# Side-chain replacements in a nanobody against an HNH endonuclease

The site on this HNH endonuclease from the Terrabacteria group mixed exposed aromatic rings with charged side chains, largely on helices. A binder therefore had to bury the rings without stranding the neighbouring charges. Nothing was measured at the bench: all structures and outcomes were computational predictions.

Target sequence: MNNNLDETGRWVQSLIDENNLDAFYFSWSWKKLRKEVMEEHKFECQECKKKGRYKRANLVHHVMHVDKHPRFALSKTYKFQGVEHKNLIPVCKTCHETVCHPERLRWNKREPLTEERW

Starting nanobody: QVQLVESGGGLVQAGGSLRLSCAASGYTVSDLNMGWFRQAPGKEREGVAAMRSDGSRILYADSVKGRFTISRDKGKNTVYLQMDSLKPEDTATYYCAADDDPYGHFNLDQWGQGTQVTVSS

Computed backbone of the complex, before any changes:
């Protein structure tokens, strides 16, 4: 399978326009790439690994969010200011919620919400 | 973790119908995202149909829309793929797949062993 950024971008954008981004995640193109990235990282959560801990990854996180950057949906990397960065990061569910999307943990308290994350 | 057992495959004439079943154990089907994939000889595996655990989302491959229907029976803890108007190109091994992620990227990383469907012309 070829990863043409413009071709991928048009395809994934059409799914976004149809409110059907789940179809991207269901695609074999994504599942094949996801498995490849998981195997390359030995199915280890990369955020837990940074802390010296082992935990199995459940998800592959897109640094370039698919809904905002559809052309990078099937890319392992992206370039910013001439530097190559990893785009696809295996993580466990906890790290995905707490590190990748921390804003989702704070929706009803009056104060800064770090207490909910203990 | 979840164990998935497919059944209902077989030989059928073009234009005919089959219903595949996928029995789940270890989890209740209402807690699982479920899907069907298929793989014909010499081809890559492809998604056929999927259903989110809460029923809010059903997906079909373009090649099967209008002919195939995914459904589930909570009482039998089973997911089905009703295949109507079968064509020779639907010949493949069909795999049931599942995941228990309620936040729903359709990872579908837990697989059954597959059931053969052969459609003769």
């Amino acid at each position: 399978m070829n990863n043409n950024l413009d071709e991928t971008g048009r395809w994934v954008q059409s799914l976004i326009d149809e409110n059907n981004l789940d179809a991207f995640y269901f695609s074999w193109s994504w599942k094949k790439l996801r498995k490849e990235v998981m195997e390359e990282h030995k199915f280890e959560c990369q955020e837990c690994k940074k802390k010296g801990r082992y935990k199995r990854a459940n998800l592959v996180h897109h640094v370039m969010h698919v809904d905002k950057h559809p052309r990078f949906a099937l890319s392992k990397t992206y370039k910013f200011q001439g530097v190559e960065h990893k785009n696809l990061i295996p993580v466990c569910k906890t790290c995905h919620e707490t590190v990748c999307h921390p804003e989702r943990l704070r929706w009803n308290k009056r104060e800064p919400l770090t207490e909910e994350r203990w | 973790q979840v164990q998935l057992v497919e059944s209902g495959g077989g030989l059928v004439q073009a234009g005919g119908s089959l219903r595949l079943s996928c029995a789940a154990s270890g989890y209740t089907v209402s807690d699982l995202n479920m899907g069907w994939f298929r793989q014909a000889p010499g081809k890559e595996r492809e998604g056929v149909a999927a259903m989110r655990s809460d029923g809010s989302r059903i997906l079909y491959a373009d090649s099967v829309k209008g002919r195939f229907t995914i459904s589930r029976d909570k009482g039998k803890n089973t997911v089905y793929l009703q295949m109507d108007s079968l064509k020779p190109e639907d010949t493949a091994t069909y795999y049931c797949a599942a995941d228990d992620d309620p936040y729903g990227h359709f990872n579908l990383d837990q697989w059954g062993q597959g059931t053969q469907v052969t459609v003769s012309s």

Numbering runs sequentially along each chain, rather than by an antibody scheme. Each round modified the best design so far and was compared with it.

## Round 1. Positions 57 and 59

The CDR2 replacements p.Arg57Ser and p.Leu59Pro removed an arginine that hydrogen-bonded to target Asn20 and paired with Asp22, and a leucine that touched target Asp22 and Phe26. Predicted binding was essentially unchanged, and the starting design was kept. Ser57 hydrogen-bonded to target Asp22 and Pro59 met Ala23, suggesting that the salt bridge was replaceable.

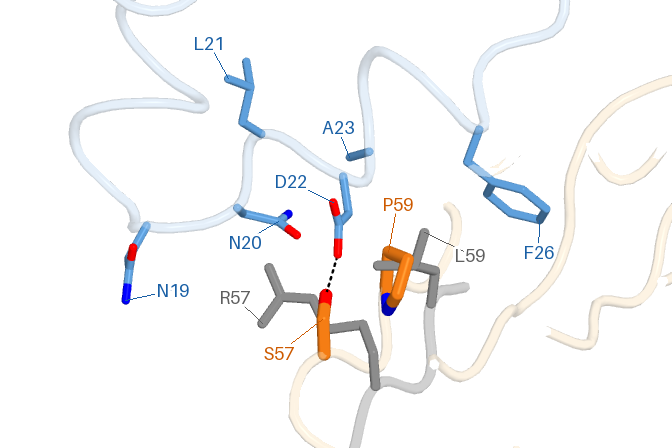
Replacements p.Arg57Ser and p.Leu59Pro near target Asn20, Asp22, Ala23 and Phe26, with old side chains gray, new ones orange and target residues blue. In every panel, a dashed line is a polar contact in that particular model; the text follows the consensus of the predictions, so the two can differ.

## Round 2. Positions 59 and 102

Next came p.Leu59Phe and p.Pro102Phe. The leucine lay against target Asp22 and Phe26, while the CDR3 proline grazed target Lys93. The variant underperformed severely in silico and was dropped. No reliable binding arrangement emerged; either ring may have been too bulky.

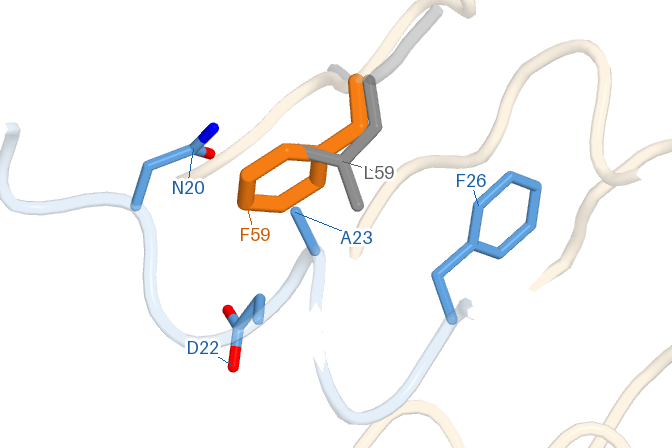
Replacement p.Leu59Phe near target Asp22, Ala23 and Phe26.

## Round 3. Positions 103 and 105

In CDR3, p.Tyr103Asn and p.His105Gln altered residues that brushed target Glu97 and rested on target Tyr25, respectively. Predicted binding was stronger, and both were carried forward. Asn103 made no lasting contact and Gln105 stayed on Tyr25. Elsewhere, binder Asp101 formed a salt bridge with target Lys93, binder Phe106 reached Phe26, and binder Leu59 reached Ala23. The pair may have let the loop settle more closely.

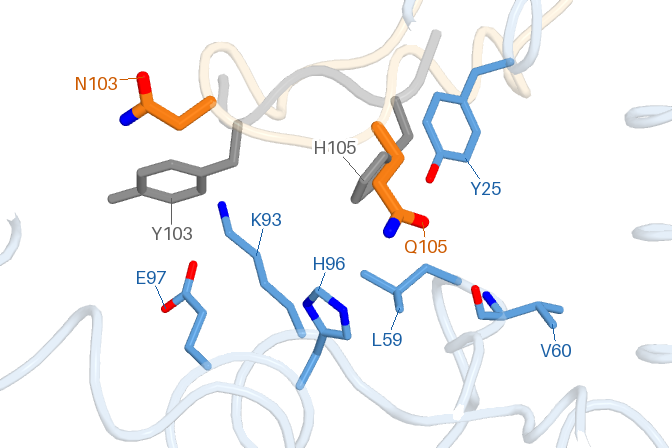
Replacements p.Tyr103Asn and p.His105Gln near target Tyr25, His96 and Glu97.

## Round 4. Positions 108 and 109

Replacement p.Leu108Tyr changed a residue touching target Phe26 and hydrogen-bonding through backbone to Lys31, while p.Asp109Glu lengthened the partner of target Arg34. The pair was predicted to impair binding greatly and was discarded. The complex could not be modelled confidently. With the charge conserved, crowding by tyrosine was a plausible but unproven cause.

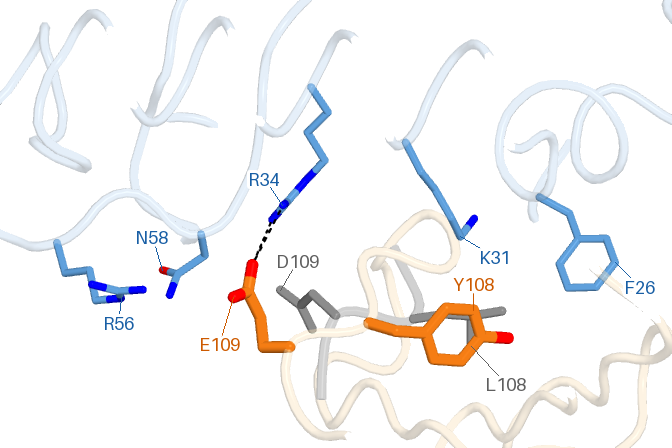
Replacements p.Leu108Tyr and p.Asp109Glu near target Phe26, Lys31 and Arg34.

## Round 5. Positions 101 and 106

Here p.Asp101Val removed the partner of target Lys93, and p.Phe106Gln removed a ring lying against target Asp22 and Phe26. Predicted binding was much weaker, so neither was retained. No dependable placement was found, perhaps because a polar amide covered the aromatic patch poorly, although the valine could have contributed.

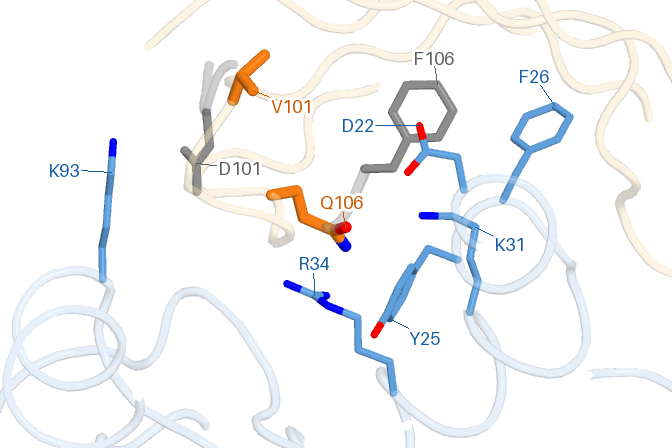
Replacements p.Asp101Val and p.Phe106Gln, laid onto the earlier pose, near target Asp22, Phe26 and Lys93.

## Round 6. Positions 50 and 101

Replacement p.Ala50Thr enlarged a CDR2 residue facing target Phe26, and p.Asp101Asn neutralized the partner of target Lys93. This variant underperformed in silico and was set aside. Asn101 only skimmed Lys93. Thr50 still touched Phe26, but binder Leu59 and Phe106 lost that ring, suggesting that the branched side chain displaced its neighbours.

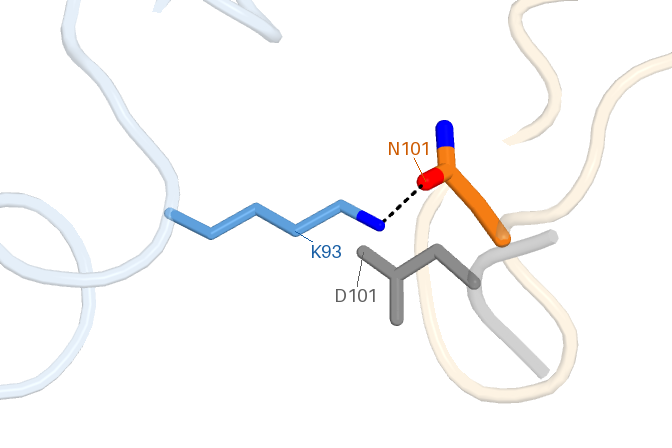
Replacement p.Asp101Asn beside target Lys93.

## Round 7. Positions 59 and 108

Replacements p.Leu59Phe and p.Leu108Arg changed leucines that both touched target Phe26. Together they were predicted to impair binding severely and were not kept. The model gave no trustworthy complex. Both positions had now fared poorly twice with larger residues, suggesting limited room, though neither was tested alone.

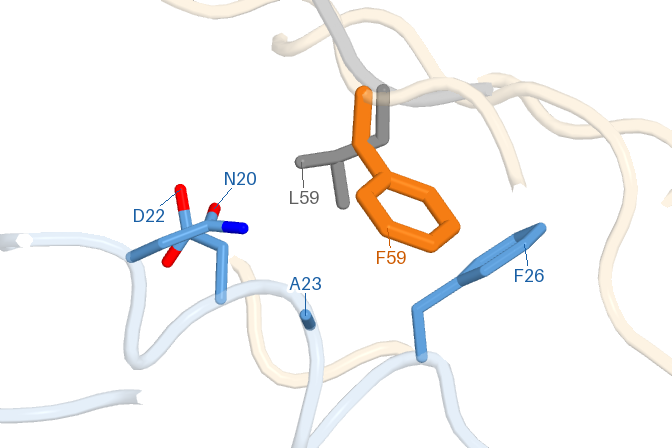
Replacement p.Leu59Phe beside target Asn20, Asp22, Ala23 and Phe26.

## Round 8. Positions 104 and 105

Replacement p.Gly104Tyr added a side chain where there had been no steady contact, and p.Gln105Pro changed the residue on target Tyr25. The variant outperformed the best design so far in silico and succeeded it. Tyr104 nestled against target Leu59, Lys93, His96 and Trp118, hydrogen-bonding to His96. Pro105 only grazed target Asp22, and binder Phe106 took over Tyr25. The added burial, possibly with a stiffer loop, apparently outweighed the lost salt bridge between binder Asp109 and target Arg34.

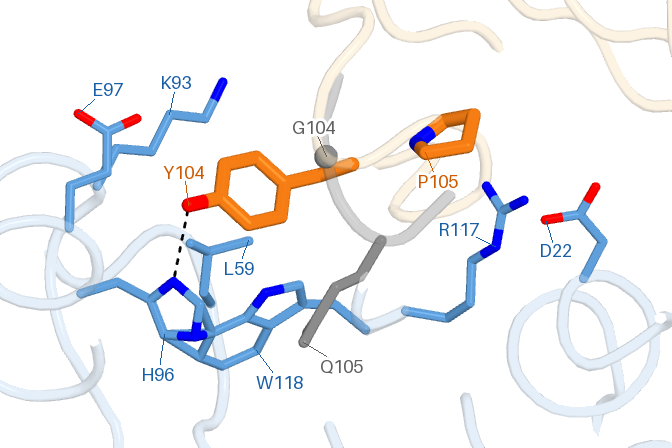
Replacements p.Gly104Tyr and p.Gln105Pro near target Asp22, Leu59, Lys93, His96 and Trp118.

## Round 9. Positions 59 and 107

Replacement p.Leu59Met altered the residue covering target Asp22, Ala23 and Phe26, while p.Asn107His changed one hydrogen-bonded to target Lys31, Arg34 and Asn58. Predicted binding hardly moved, and neither was adopted. Flexible Met59 reproduced the leucine's contacts. His107 kept only the backbone bond to Lys31, so the other bonds appeared dispensable.

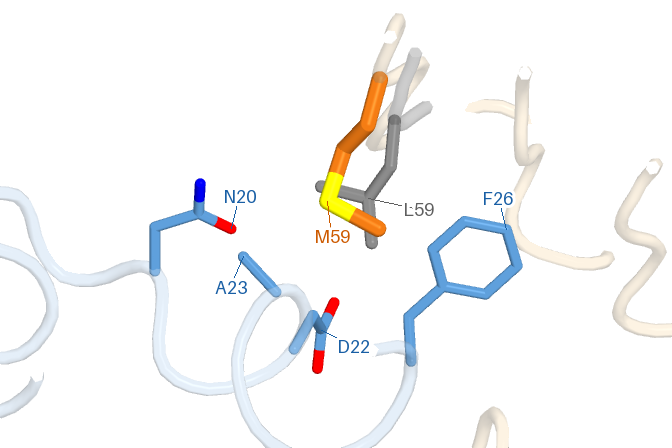
Replacement p.Leu59Met near target Asp22, Ala23 and Phe26.

## Round 10. Positions 99 and 104

Replacement p.Asp99Val changed a CDR3 residue without stable target contacts, and p.Tyr104Phe removed the hydroxyl from the ring bonded to target His96. Predicted binding was far weaker, and both were rejected. The nanobody shifted: Val99 met target Phe26, Phe104 scarcely reached Lys93, and binder Asp101 lost its salt bridge. The valine may have reshaped the loop, so the hydroxyl's role remained unresolved.

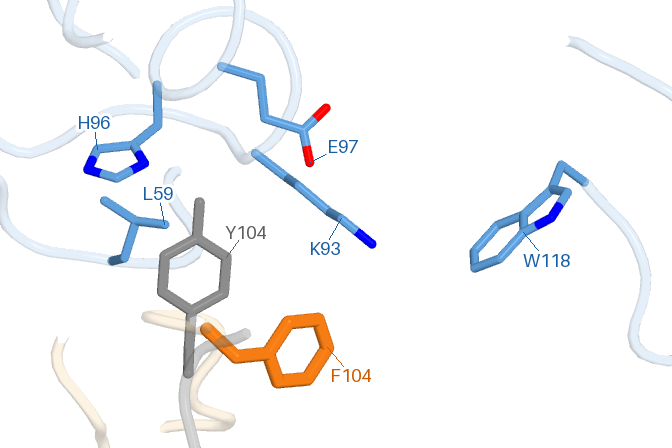
Replacement p.Tyr104Phe near target Leu59, Lys93, His96 and Trp118.

## Round 11. Positions 104 and 105

Replacements p.Tyr104Glu and p.Pro105His exchanged the ring against target His96 and Trp118 and the proline skirting target Asp22. The variant performed comparably in silico and was not adopted. Glu104 retained target Leu59 and a hydrogen bond to His96, and paired with target Arg104. His105 bonded to target Asp22 and touched Tyr25. These contacts probably offset the lost aromatic packing.

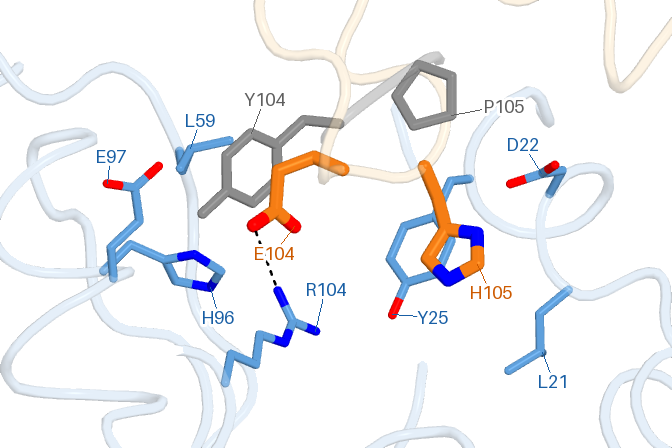
Replacements p.Tyr104Glu and p.Pro105His near target Asp22, Tyr25, His96 and Arg104.

## Round 12. Positions 57 and 59

With p.Arg57Asn and p.Leu59Ile, the changes fell on an arginine bonded to target Asn19 and Asn20 and a leucine over target Asp22, Ala23 and Phe26. Predicted binding was similar, leaving the best design so far in place. Asn57 hydrogen-bonded to target Asn20 and Asp22, and Ile59 preserved the packing. Polar and aliphatic character, respectively, seemed sufficient.

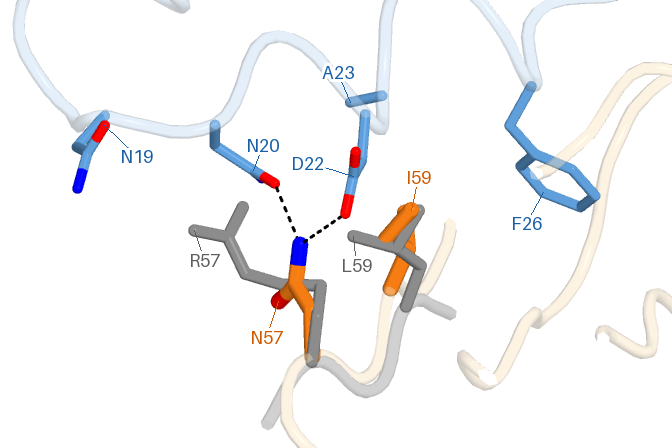
Replacements p.Arg57Asn and p.Leu59Ile near target Asn20, Asp22, Ala23 and Phe26.

## Round 13. Positions 102 and 105

Replacements p.Pro102His and p.Pro105Tyr removed prolines, the first clear of the target and the second just reaching its Asp22. They were predicted to leave binding about the same and were not retained. His102 made no steady contact. Tyr105 lay against target Leu21, Asp22 and Tyr25, but binder Phe106 lost Tyr25 and Phe26, an apparently even trade.

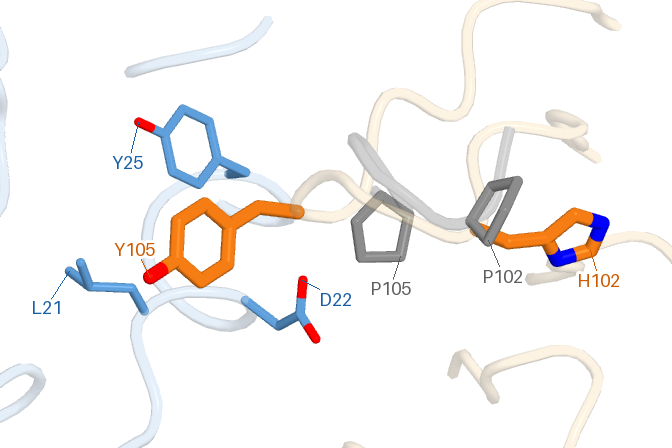
Replacements p.Pro102His and p.Pro105Tyr near target Leu21, Asp22 and Tyr25, with the old binder laid onto the new pose.

## Round 14. Positions 50 and 107

Replacement p.Ala50Val added bulk against target Phe26, and p.Asn107Ile removed the amide beside target Arg34 and Asn58. The variant underperformed by a wide margin in silico and was dropped. Val50 stayed on Phe26, and Ile107 kept its backbone bond to target Lys31 while touching target Leu59. Binder Arg57 loosened, and Tyr104 lost its bond to target His96. Since His107 had also forfeited the amide's bonds, branching at 50 or a nonpolar residue at 107 was the likelier cause.

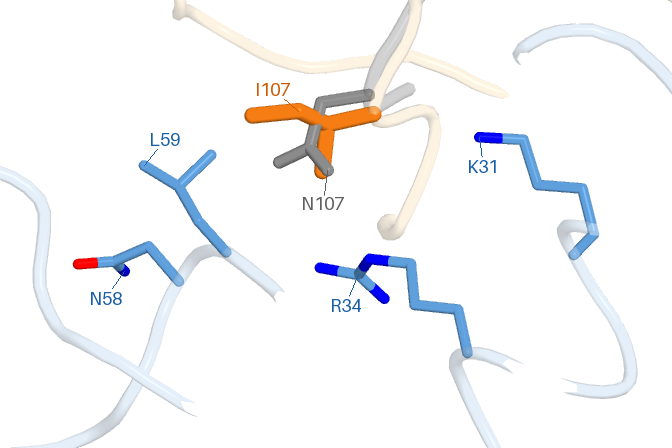
Replacement p.Asn107Ile near target Lys31, Arg34, Asn58 and Leu59.

## Round 15. Positions 104 and 106

Replacement p.Tyr104Gly deleted the ring against target His96 and Trp118, while p.Phe106Trp enlarged the one spanning target Asp22, Tyr25 and Phe26. Predicted binding was little changed, and neither was carried forward. Gly104 had no lasting contact. Trp106 hydrogen-bonded to Asp22 and touched Tyr25, as did binder Pro105. These interactions may have compensated, and Tyr104 was evidently not essential in the model.

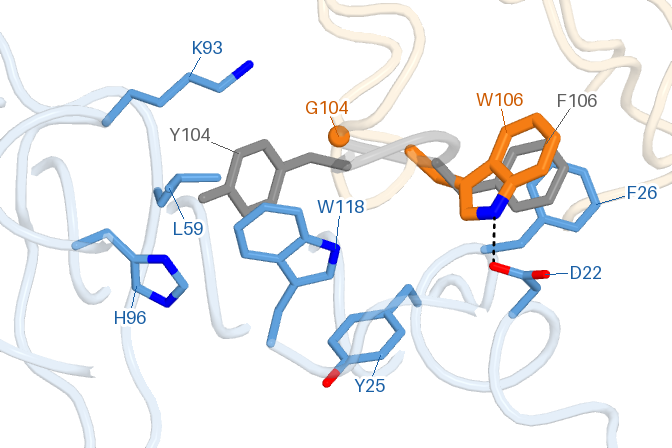
Replacements p.Tyr104Gly and p.Phe106Trp near target Asp22, Tyr25, Phe26, His96 and Trp118.

## Round 16. Positions 101 and 103

Replacements p.Asp101Phe and p.Asn103Gly removed the salt bridge to target Lys93 and a marginal contact with target Glu97. The variant ran level in silico and was not adopted. Gly103 made no steady contact, while Phe101 rested against target Asn58 and Lys93, suggesting that packing could substitute for charge pairing.

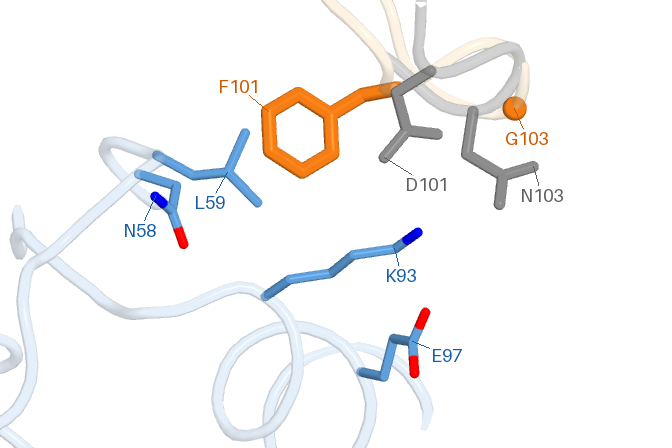
Replacements p.Asp101Phe and p.Asn103Gly near target Asn58, Lys93 and Glu97.

## The resulting design and the preferences of the site

The best design overall came from round 8 and carried p.Tyr103Asn, p.Gly104Tyr and p.His105Pro relative to the start. Its predicted binding was much stronger than the original's, with moderate confidence in the modelled interface.

Final sequence: QVQLVESGGGLVQAGGSLRLSCAASGYTVSDLNMGWFRQAPGKEREGVAAMRSDGSRILYADSVKGRFTISRDKGKNTVYLQMDSLKPEDTATYYCAADDDPNYPFNLDQWGQGTQVTVSS

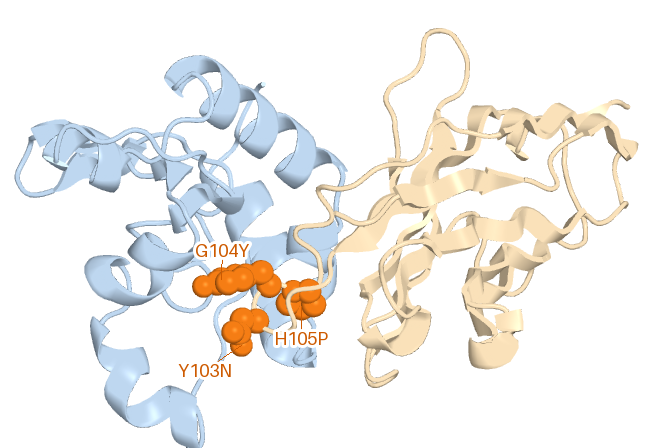
The final complex, with the target pale blue, the binder pale orange and side chains differing from the start as orange spheres.

The predictions favored a nonpolar cover for target Phe26: small Ala50, an aliphatic residue at 59, Leu108 and an aromatic residue at 106. Framework Phe37, Arg45 and Trp111 enclosed target Trp28, while binder Glu44 and Arg52 paired with target Lys32 and Asp22; none of these was varied.

Around that core, the predictions favored polar residues at binder positions 57 and 107, and aspartate or phenylalanine at 101. Tyr104 reached the patch around target His96, although glutamate or glycine served when a neighbour also changed. Position 105 accepted varied side chains.

Because all replacements came in pairs, the warnings remained inferences. The predictions argued against branching at 50, phenylalanine at 59, tyrosine or arginine at 108, loss of the ring at 106, and branched nonpolar residues at 99 or 107.